Minibinder design against the flavin reductase RutF

An arginine on a helix near the N-terminus stands out at this site on RutF, a Pseudomonadota NADH-FMN oxidoreductase of the flavin reductase (DIM6/NTAB) family. The starting 89-residue minibinder meets it with both backbone and side chain. All structures and outcomes here are computed, so the effects on binding are predictions that no experiment has tested.

Target sequence: MPHFDSLELRRTLGQFATGVAIVTVRTADGGWAGMTINSFAALSLEPPLITWAVGLHSPNCALYETATHFAINVLASDQVELSRRFASAVPDKFAGLDCEPGLGGAPLLRGCIACFQCSTEHCLPGGDHTLIVGRVEAIERGSGAPLLFWGGDYRYVASA

Starting binder: GDDDDDESDDERARRVIRKLIKFLKLQVKVASDDFELHIAIQNVIEVLRHFGIKELAEEAQKILDEKGGIDIDEAAEEILKALEKALKS

Co-folded model of the target and the binder:
């Protein structure tokens, strides 16, 4: 039996600072979907692989598990409102956004500090999440400071 | 005029709030880290805004902004109380 409960685990996990990203996909019906994540991680350079995870209780979990392509849009420090927009299940999340379709039709968000365009390599069980392994097919590096998350809230890189 | 569809909007708002309470209670139990719980709370706020329940949305946003970086679980519980109070009024 573990020496901690779920609340203690969650609080301890929150001590690991992360970036913030939006995963975007083209849906089977020809539309677009996206969700805010902090689970993006590098995996391999050869072959070029990354990971992220979608919660089994997340709305539209199956949509991300079955997508053949996706983009990881790594957010800049001035993009908190995009993070909030893509945290929700409300319709029209892409209305008014200047997006370009990428590989597999996945929409690419503007102003991000990095973009990884991926094909889905594996979906693996990860307890209460599905671990998604993506093969990186294209990259773009933007500019600016990252949007960060630590200790339950958004954080920002301090100026020098 | 003034009295046409407010009753229908109020019934819809109450249904939305009930669904958000169920959603957030679940997320308090199953969110795997502070990020997921924060995102779940932000989803509640954005849904409230979308359905025009603006005062409650801004109250919830204020709670998240003030307490999320201190204790996200306390922020979630306070927001649940605010949602439940809105149904009882």
């Amino acid at each position: 039996m573990p020496h901690f409960d779920s609340l203690e685990l969650r609080r301890t996990l929150g001590q690991f600072a992360t970036g913030v990203a939006i995963v975007t996909v083209r849906t089977a019906d020809g539309g677009w979907a996206g969700m805010t994540i902090n689970s993006f991680a590098a995996l391999s350079l050869e072959p070029p692989l990354i990971t992220w995870a979608v919660g089994l209780h997340s709305p539209n979990c199956a949509l991300y598990e079955t997508a053949t392509h996706f983009a990881i849009n790594v957010l800049a420090s001035d993009q908190v409102e995009l993070s909030r927009r893509f945290a929700s299940a409300v319709p029209d999340k892409f209305a008014g956004l200047d997006c370009e379709p990428g590989l597999g039709g996945a929409p690419l968000l503007r102003g991000c500090i990095a973009c990884f365009q991926c094909s889905t390599e594996h979906c693996l069980p990860g307890g209460d999440h599905t671990l998604i392994v993506g093969r990186v097919e294209a990259i773009e590096r933007g500019s600016g400071a990252p949007l960060l998350f630590w200790g339950g809230d958004y954080r920002y890189v301090a100026s020098a | 005029g003034d009295d046409d569809d407010d009753e229908s909007d109020d019934e819809r708002a109450r249904r939305v709030i009930r669904k958000l309470i169920k959603f957030l209670k679940l997320q308090v139990k199953v969110a795997s880290d502070d990020f997921e719980l924060h995102i779940a709370i932000q989803n509640v706020i954005e849904v409230l805004r979308h359905f025009g329940i603006k005062e409650l949305a801004e109250e919830a946003q204020k709670i998240l902004d003030e307490k999320g970086g201190i204790d996200i679980d306390e922020a979630a519980e306070e927001i649940l109380k605010a949602l439940e109070k809105a149904l009882k009024s």

The arginine is target R10, which hydrogen bonds to the backbone of binder V28 and A31 and pairs with binder D73. Most other contacts come from the binder's second helix. Each candidate mutates the best design so far, called the parent, and is compared with it.

K29R changes a lysine in the binder's first helix that has no lasting contact with the target. The candidate ranks level with the parent and is not kept. Arginine finds no steady partner either, and it preserves the charge.

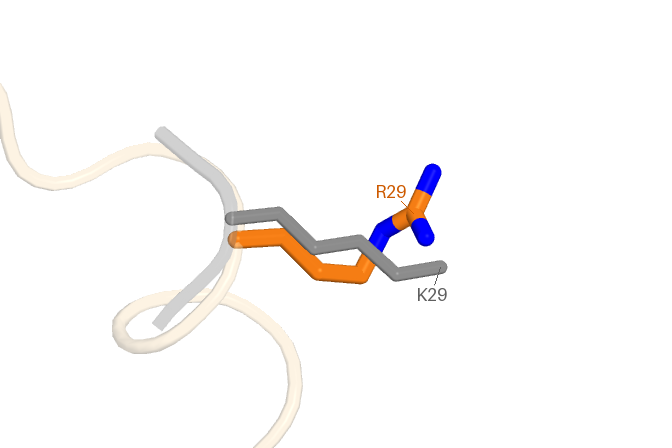
K29R, with no target residue near enough to draw; close-ups show the old side chain in gray, the new in orange and target residues in blue. Here and below, any dashes link polar atoms that lie close in one sampled model; the text goes by what most predictions agree on, which may be fewer bonds.

E36G and N43Q come together in the second helix, where E36 hydrogen bonds to target H129, and N43 lies against target S88 and bonds to the A89 backbone. The pair is predicted to bind far worse, and the model cannot place the binder reliably. Glycine removes a bonding group and may loosen the helix, while glutamine may overshoot A89, but their effects cannot be separated.

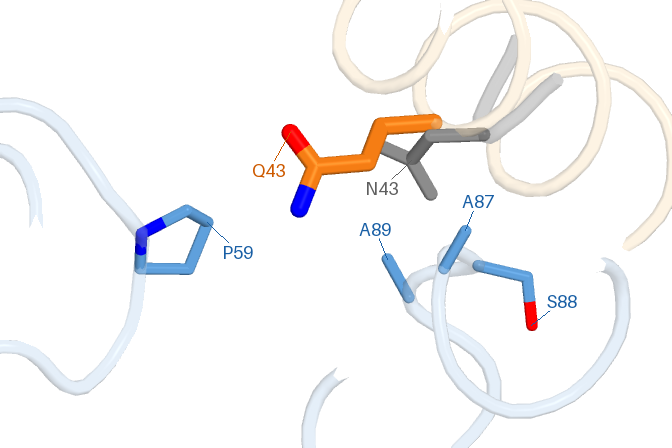
N43Q with target P59, A87, S88 and A89.

H38D replaces a second-helix histidine that rests against target F149, D153 and Y154 and hydrogen bonds to the G152 backbone. This is computed to be highly unfavorable, leaving no trustworthy docked structure. Aspartate probably fails because it gives up the ring and brings negative charge next to target D153.

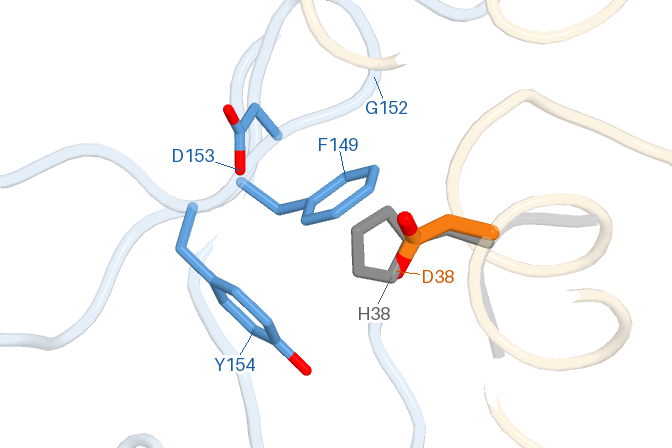
H38D with target F149, G152, D153 and Y154.

S32A alters a binder loop residue that only grazes target R10, L13, D128 and H129. The ranking is essentially unchanged, so the parent stays. Alanine brushes the same residues except D128, suggesting that the hydroxyl adds little.

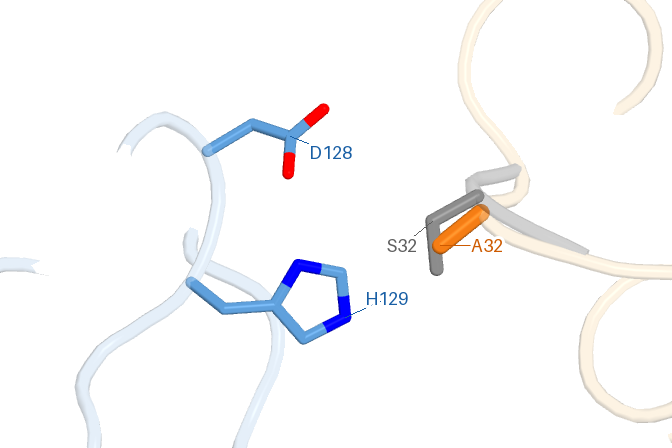
S32A with target D128 and H129.

H50Y sits late in the second helix, where histidine leans on target V90 and P91. The candidate ranks better and becomes the parent. Tyrosine touches the same pair, and its larger ring plausibly covers these nonpolar residues more fully. Nearby, binder N43 gains contact with target A87, while binder E46 leaves target S88.

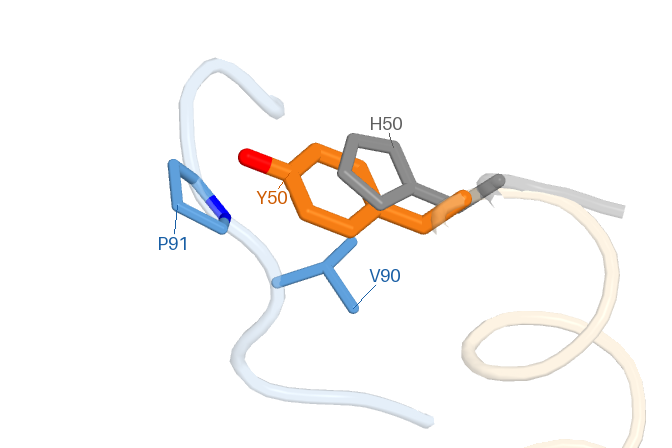
H50Y with target V90 and P91.

V30Y swaps a first-helix valine that lies against target H57. The result is a poorer predicted binder and is dropped. Tyrosine keeps H57 and reaches target D128, but the salt bridge from binder D65 to target R84 disappears and contacts along the second helix rearrange. The bulky ring may nudge the whole binder aside.

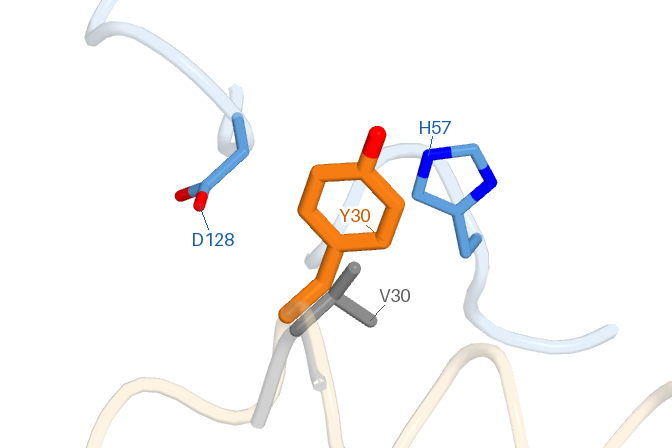
V30Y with target H57 and D128.

Q42V changes a mid-helix glutamine that rests on target R84 and A87. It ranks worse, and Q42 stays. Valine touches both residues, yet binder D65 and D73 lose their salt bridges to target R84 and R11, respectively. A short, branched, nonpolar side chain may suit both the helix and the neighboring arginine less well.

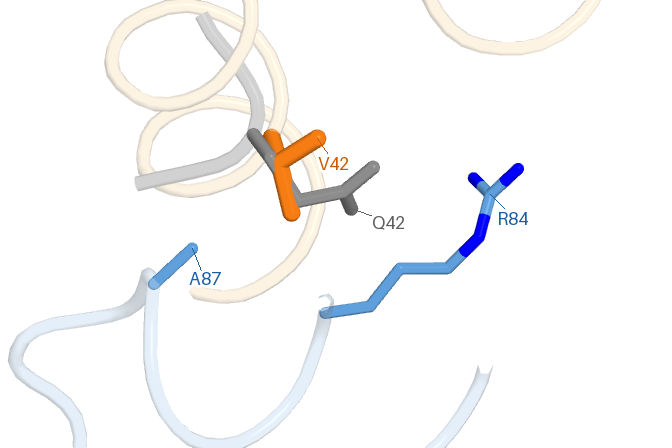
Q42V with target R84 and A87.

F35L and L37W both fall early in the second helix. F35 nestles among target V20, T36, I37, N38 and F149, whereas L37 only skims target R10. The candidate ranks far worse, with no dependable binding arrangement. Leucine may underfill the pocket, tryptophan may crowd R10, or both.

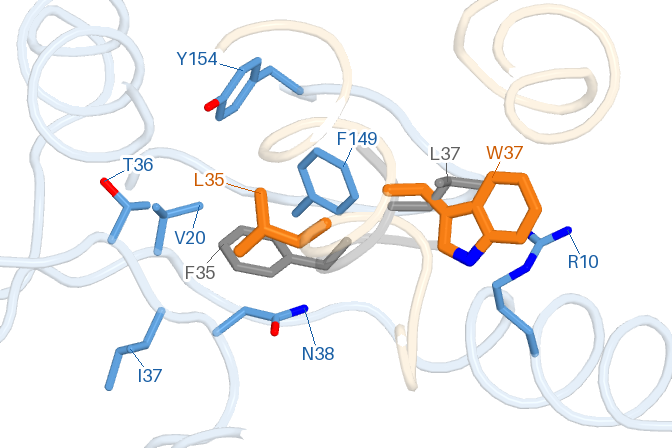
F35L and L37W with target R10, V20, T36, I37, N38, F149 and Y154.

I39M replaces a second-helix isoleucine that contacts target T36 and A87. This candidate is predicted to bind better and takes over as parent. Methionine has the same partners, but its slender, flexible chain may let the helix settle more comfortably. Binder N43 trades its A87 contact for the A89 backbone bond, E46 returns to target S88, and the backbone of binder G69 gains a hydrogen bond to target R155.

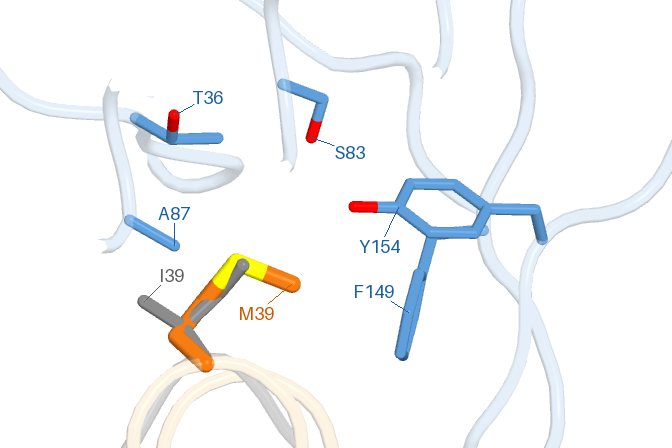
I39M with target T36, S83, A87, F149 and Y154.

E46V mutates the binder glutamate lying against target S88. The change is computed to be unfavorable and is discarded. Valine adds contact with target V90, but binder H38 loses target Y154 and the D65 bridge to target R84 breaks. As at position 42, a branched residue may fit the helix less well than a long polar one.

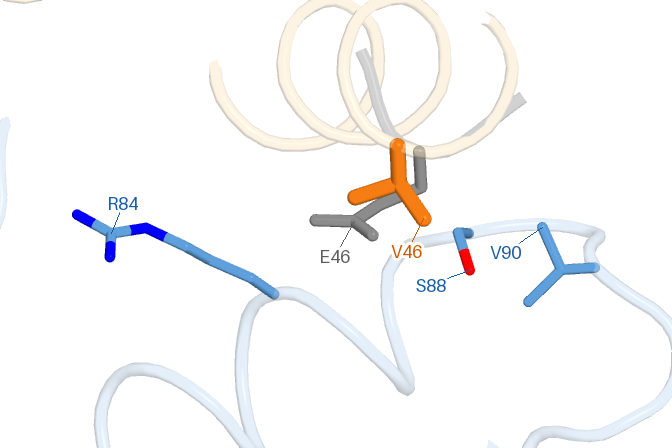
E46V with target R84, S88 and V90.

D34E and D73E each lengthen an acidic side chain. D34, at the start of the second helix, touches target G152, and D73, in the fourth helix, forms salt bridges with target R10 and R11. The pair is a better predicted binder, and both mutations carry forward. E34 now contacts target R10, G14 and G152 and hydrogen bonds to the G152 backbone, while E73 keeps both bridges and adds target L7. Extra reach probably helps, though neither mutation can be credited alone.

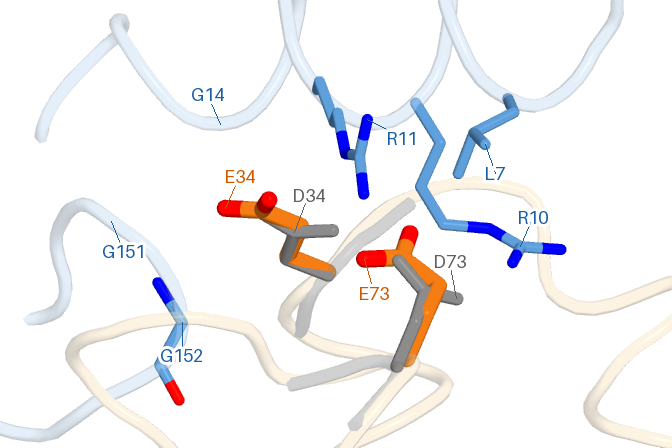
D34E and D73E with target L7, R10, R11, G14, G151 and G152.

H38F revisits the histidine that lies on target F149, D153 and Y154 and bonds to the G152 backbone. It ranks worse, so histidine remains. Phenylalanine touches all of these residues but cannot make the hydrogen bond. Together with H38D, this suggests that the position needs both a ring and a hydrogen bond donor.

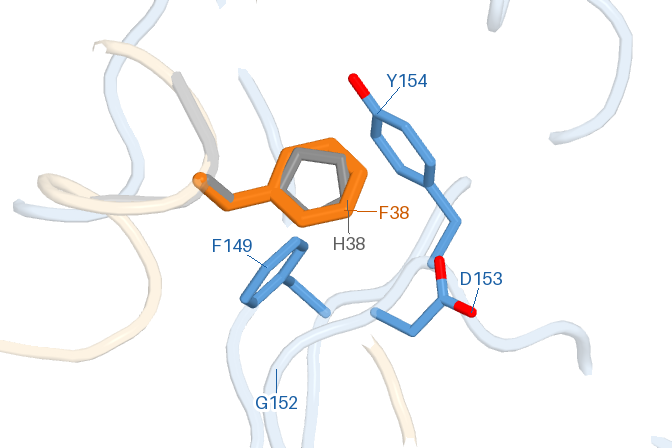
H38F with target F149, G152, D153 and Y154.

M39F puts a ring where binder methionine meets target T36 and A87. The candidate is predicted to bind worse, and M39 is retained. Phenylalanine also reaches target F149 and Y154, but binder N43 loses its bond to A89 and E46 loses S88. The rigid ring may prop the helix away from that target loop.

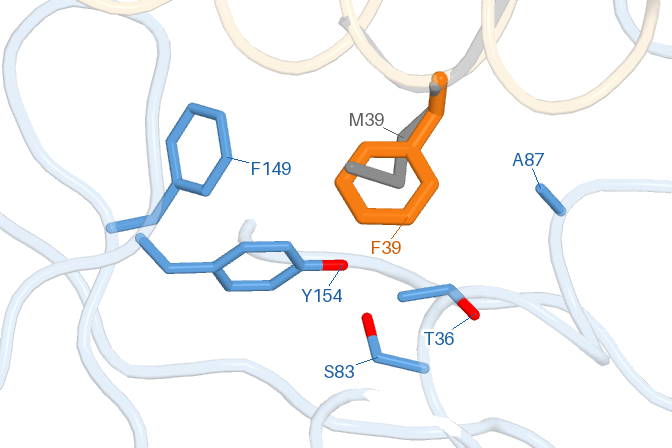
M39F with target T36, S83, A87, F149 and Y154.

V30Y and H38F are combined, replacing the valine against target H57 and the histidine beside target F149, G152, D153 and Y154. The combination ranks worse and is set aside, as each mutation is separately. Y30 adds target D128, while F38 keeps only F149 and Y154. Binder F23, Q27 and D33 gain contacts with target P59, H57 and N38, respectively, but these apparently do not offset the lost G152 bond, D65 salt bridge and D33 contact with target L13.

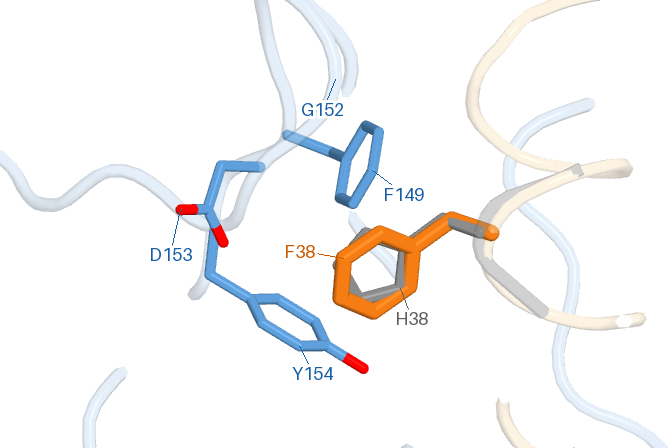
H38F in the double mutant, with target F149, G152, D153 and Y154.

V47T changes a second-helix valine at the fringe of target V90. It is computed to be about neutral, and the parent stands. The similarly shaped threonine is just as peripheral, and a new contact between binder N43 and target A87 makes no evident difference.

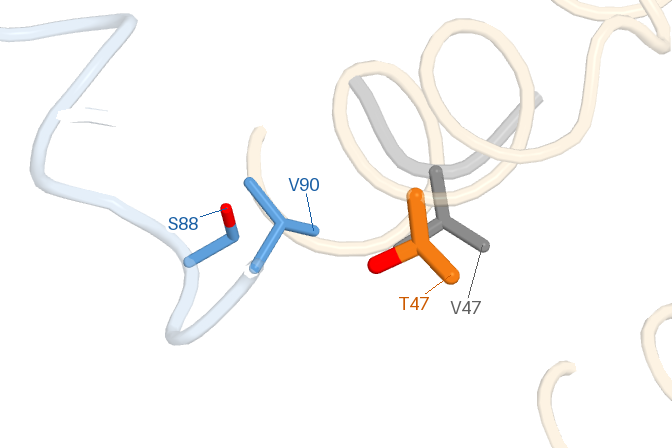
V47T with target S88 and V90.

E34A trims the binder glutamate that contacts target R10, G14 and G152 and bonds to the G152 backbone. The candidate is predicted to bind worse and is not kept. Alanine only brushes target R10, F149 and G152, and the bond is gone. This supports a role for glutamate here, without settling its share of the earlier paired gain.

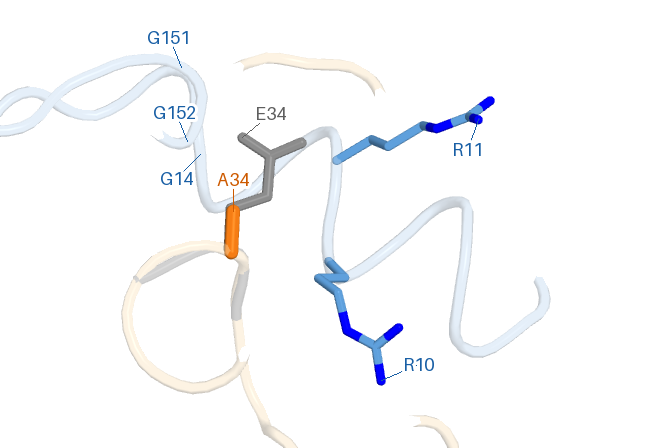
E34A with target R10, R11, G14, G151 and G152.

The best design overall carries D34E, I39M, H50Y and D73E. It ranks far better than the start, and its interface is predicted with confidence.

Final binder: GDDDDDESDDERARRVIRKLIKFLKLQVKVASDEFELHMAIQNVIEVLRYFGIKELAEEAQKILDEKGGIDIEEAAEEILKALEKALKS

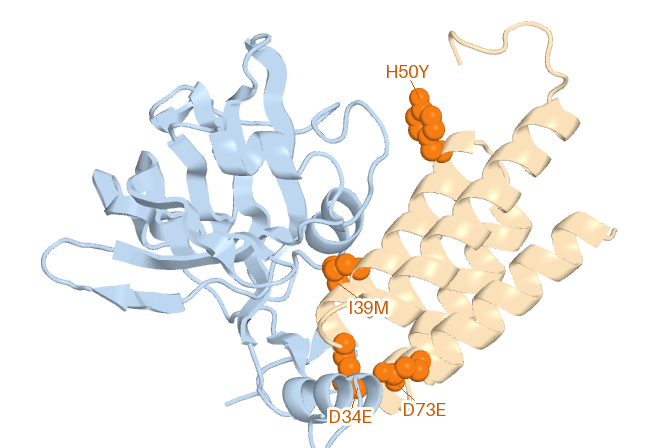
The final complex, with the target in pale blue, the binder in pale orange and the side chains that differ from the start as orange spheres.

For this target, the predictions favor a second helix with histidine at 38 to cover target F149 and Y154 and bond to G152, flexible methionine at 39 against target T36 and A87, and tyrosine at 50 over target V90 and P91. They favor glutamates at binder 34 and 73 near target R10, long polar side chains at 42 and 46, and compact valine at 30. Binder F35 in its pocket and the hydrogen bonding E36 and N43 look worth preserving, though each is changed only as part of a pair. Binder positions 29, 32 and 47 tolerate conservative swaps.

The predictions argue against aspartate or phenylalanine at 38, bulky rings at 30 or 39, valine at 42 or 46, and alanine at 34. Touching more of the target is not enough, since several poorer candidates add contacts while losing hydrogen bonds or salt bridges elsewhere.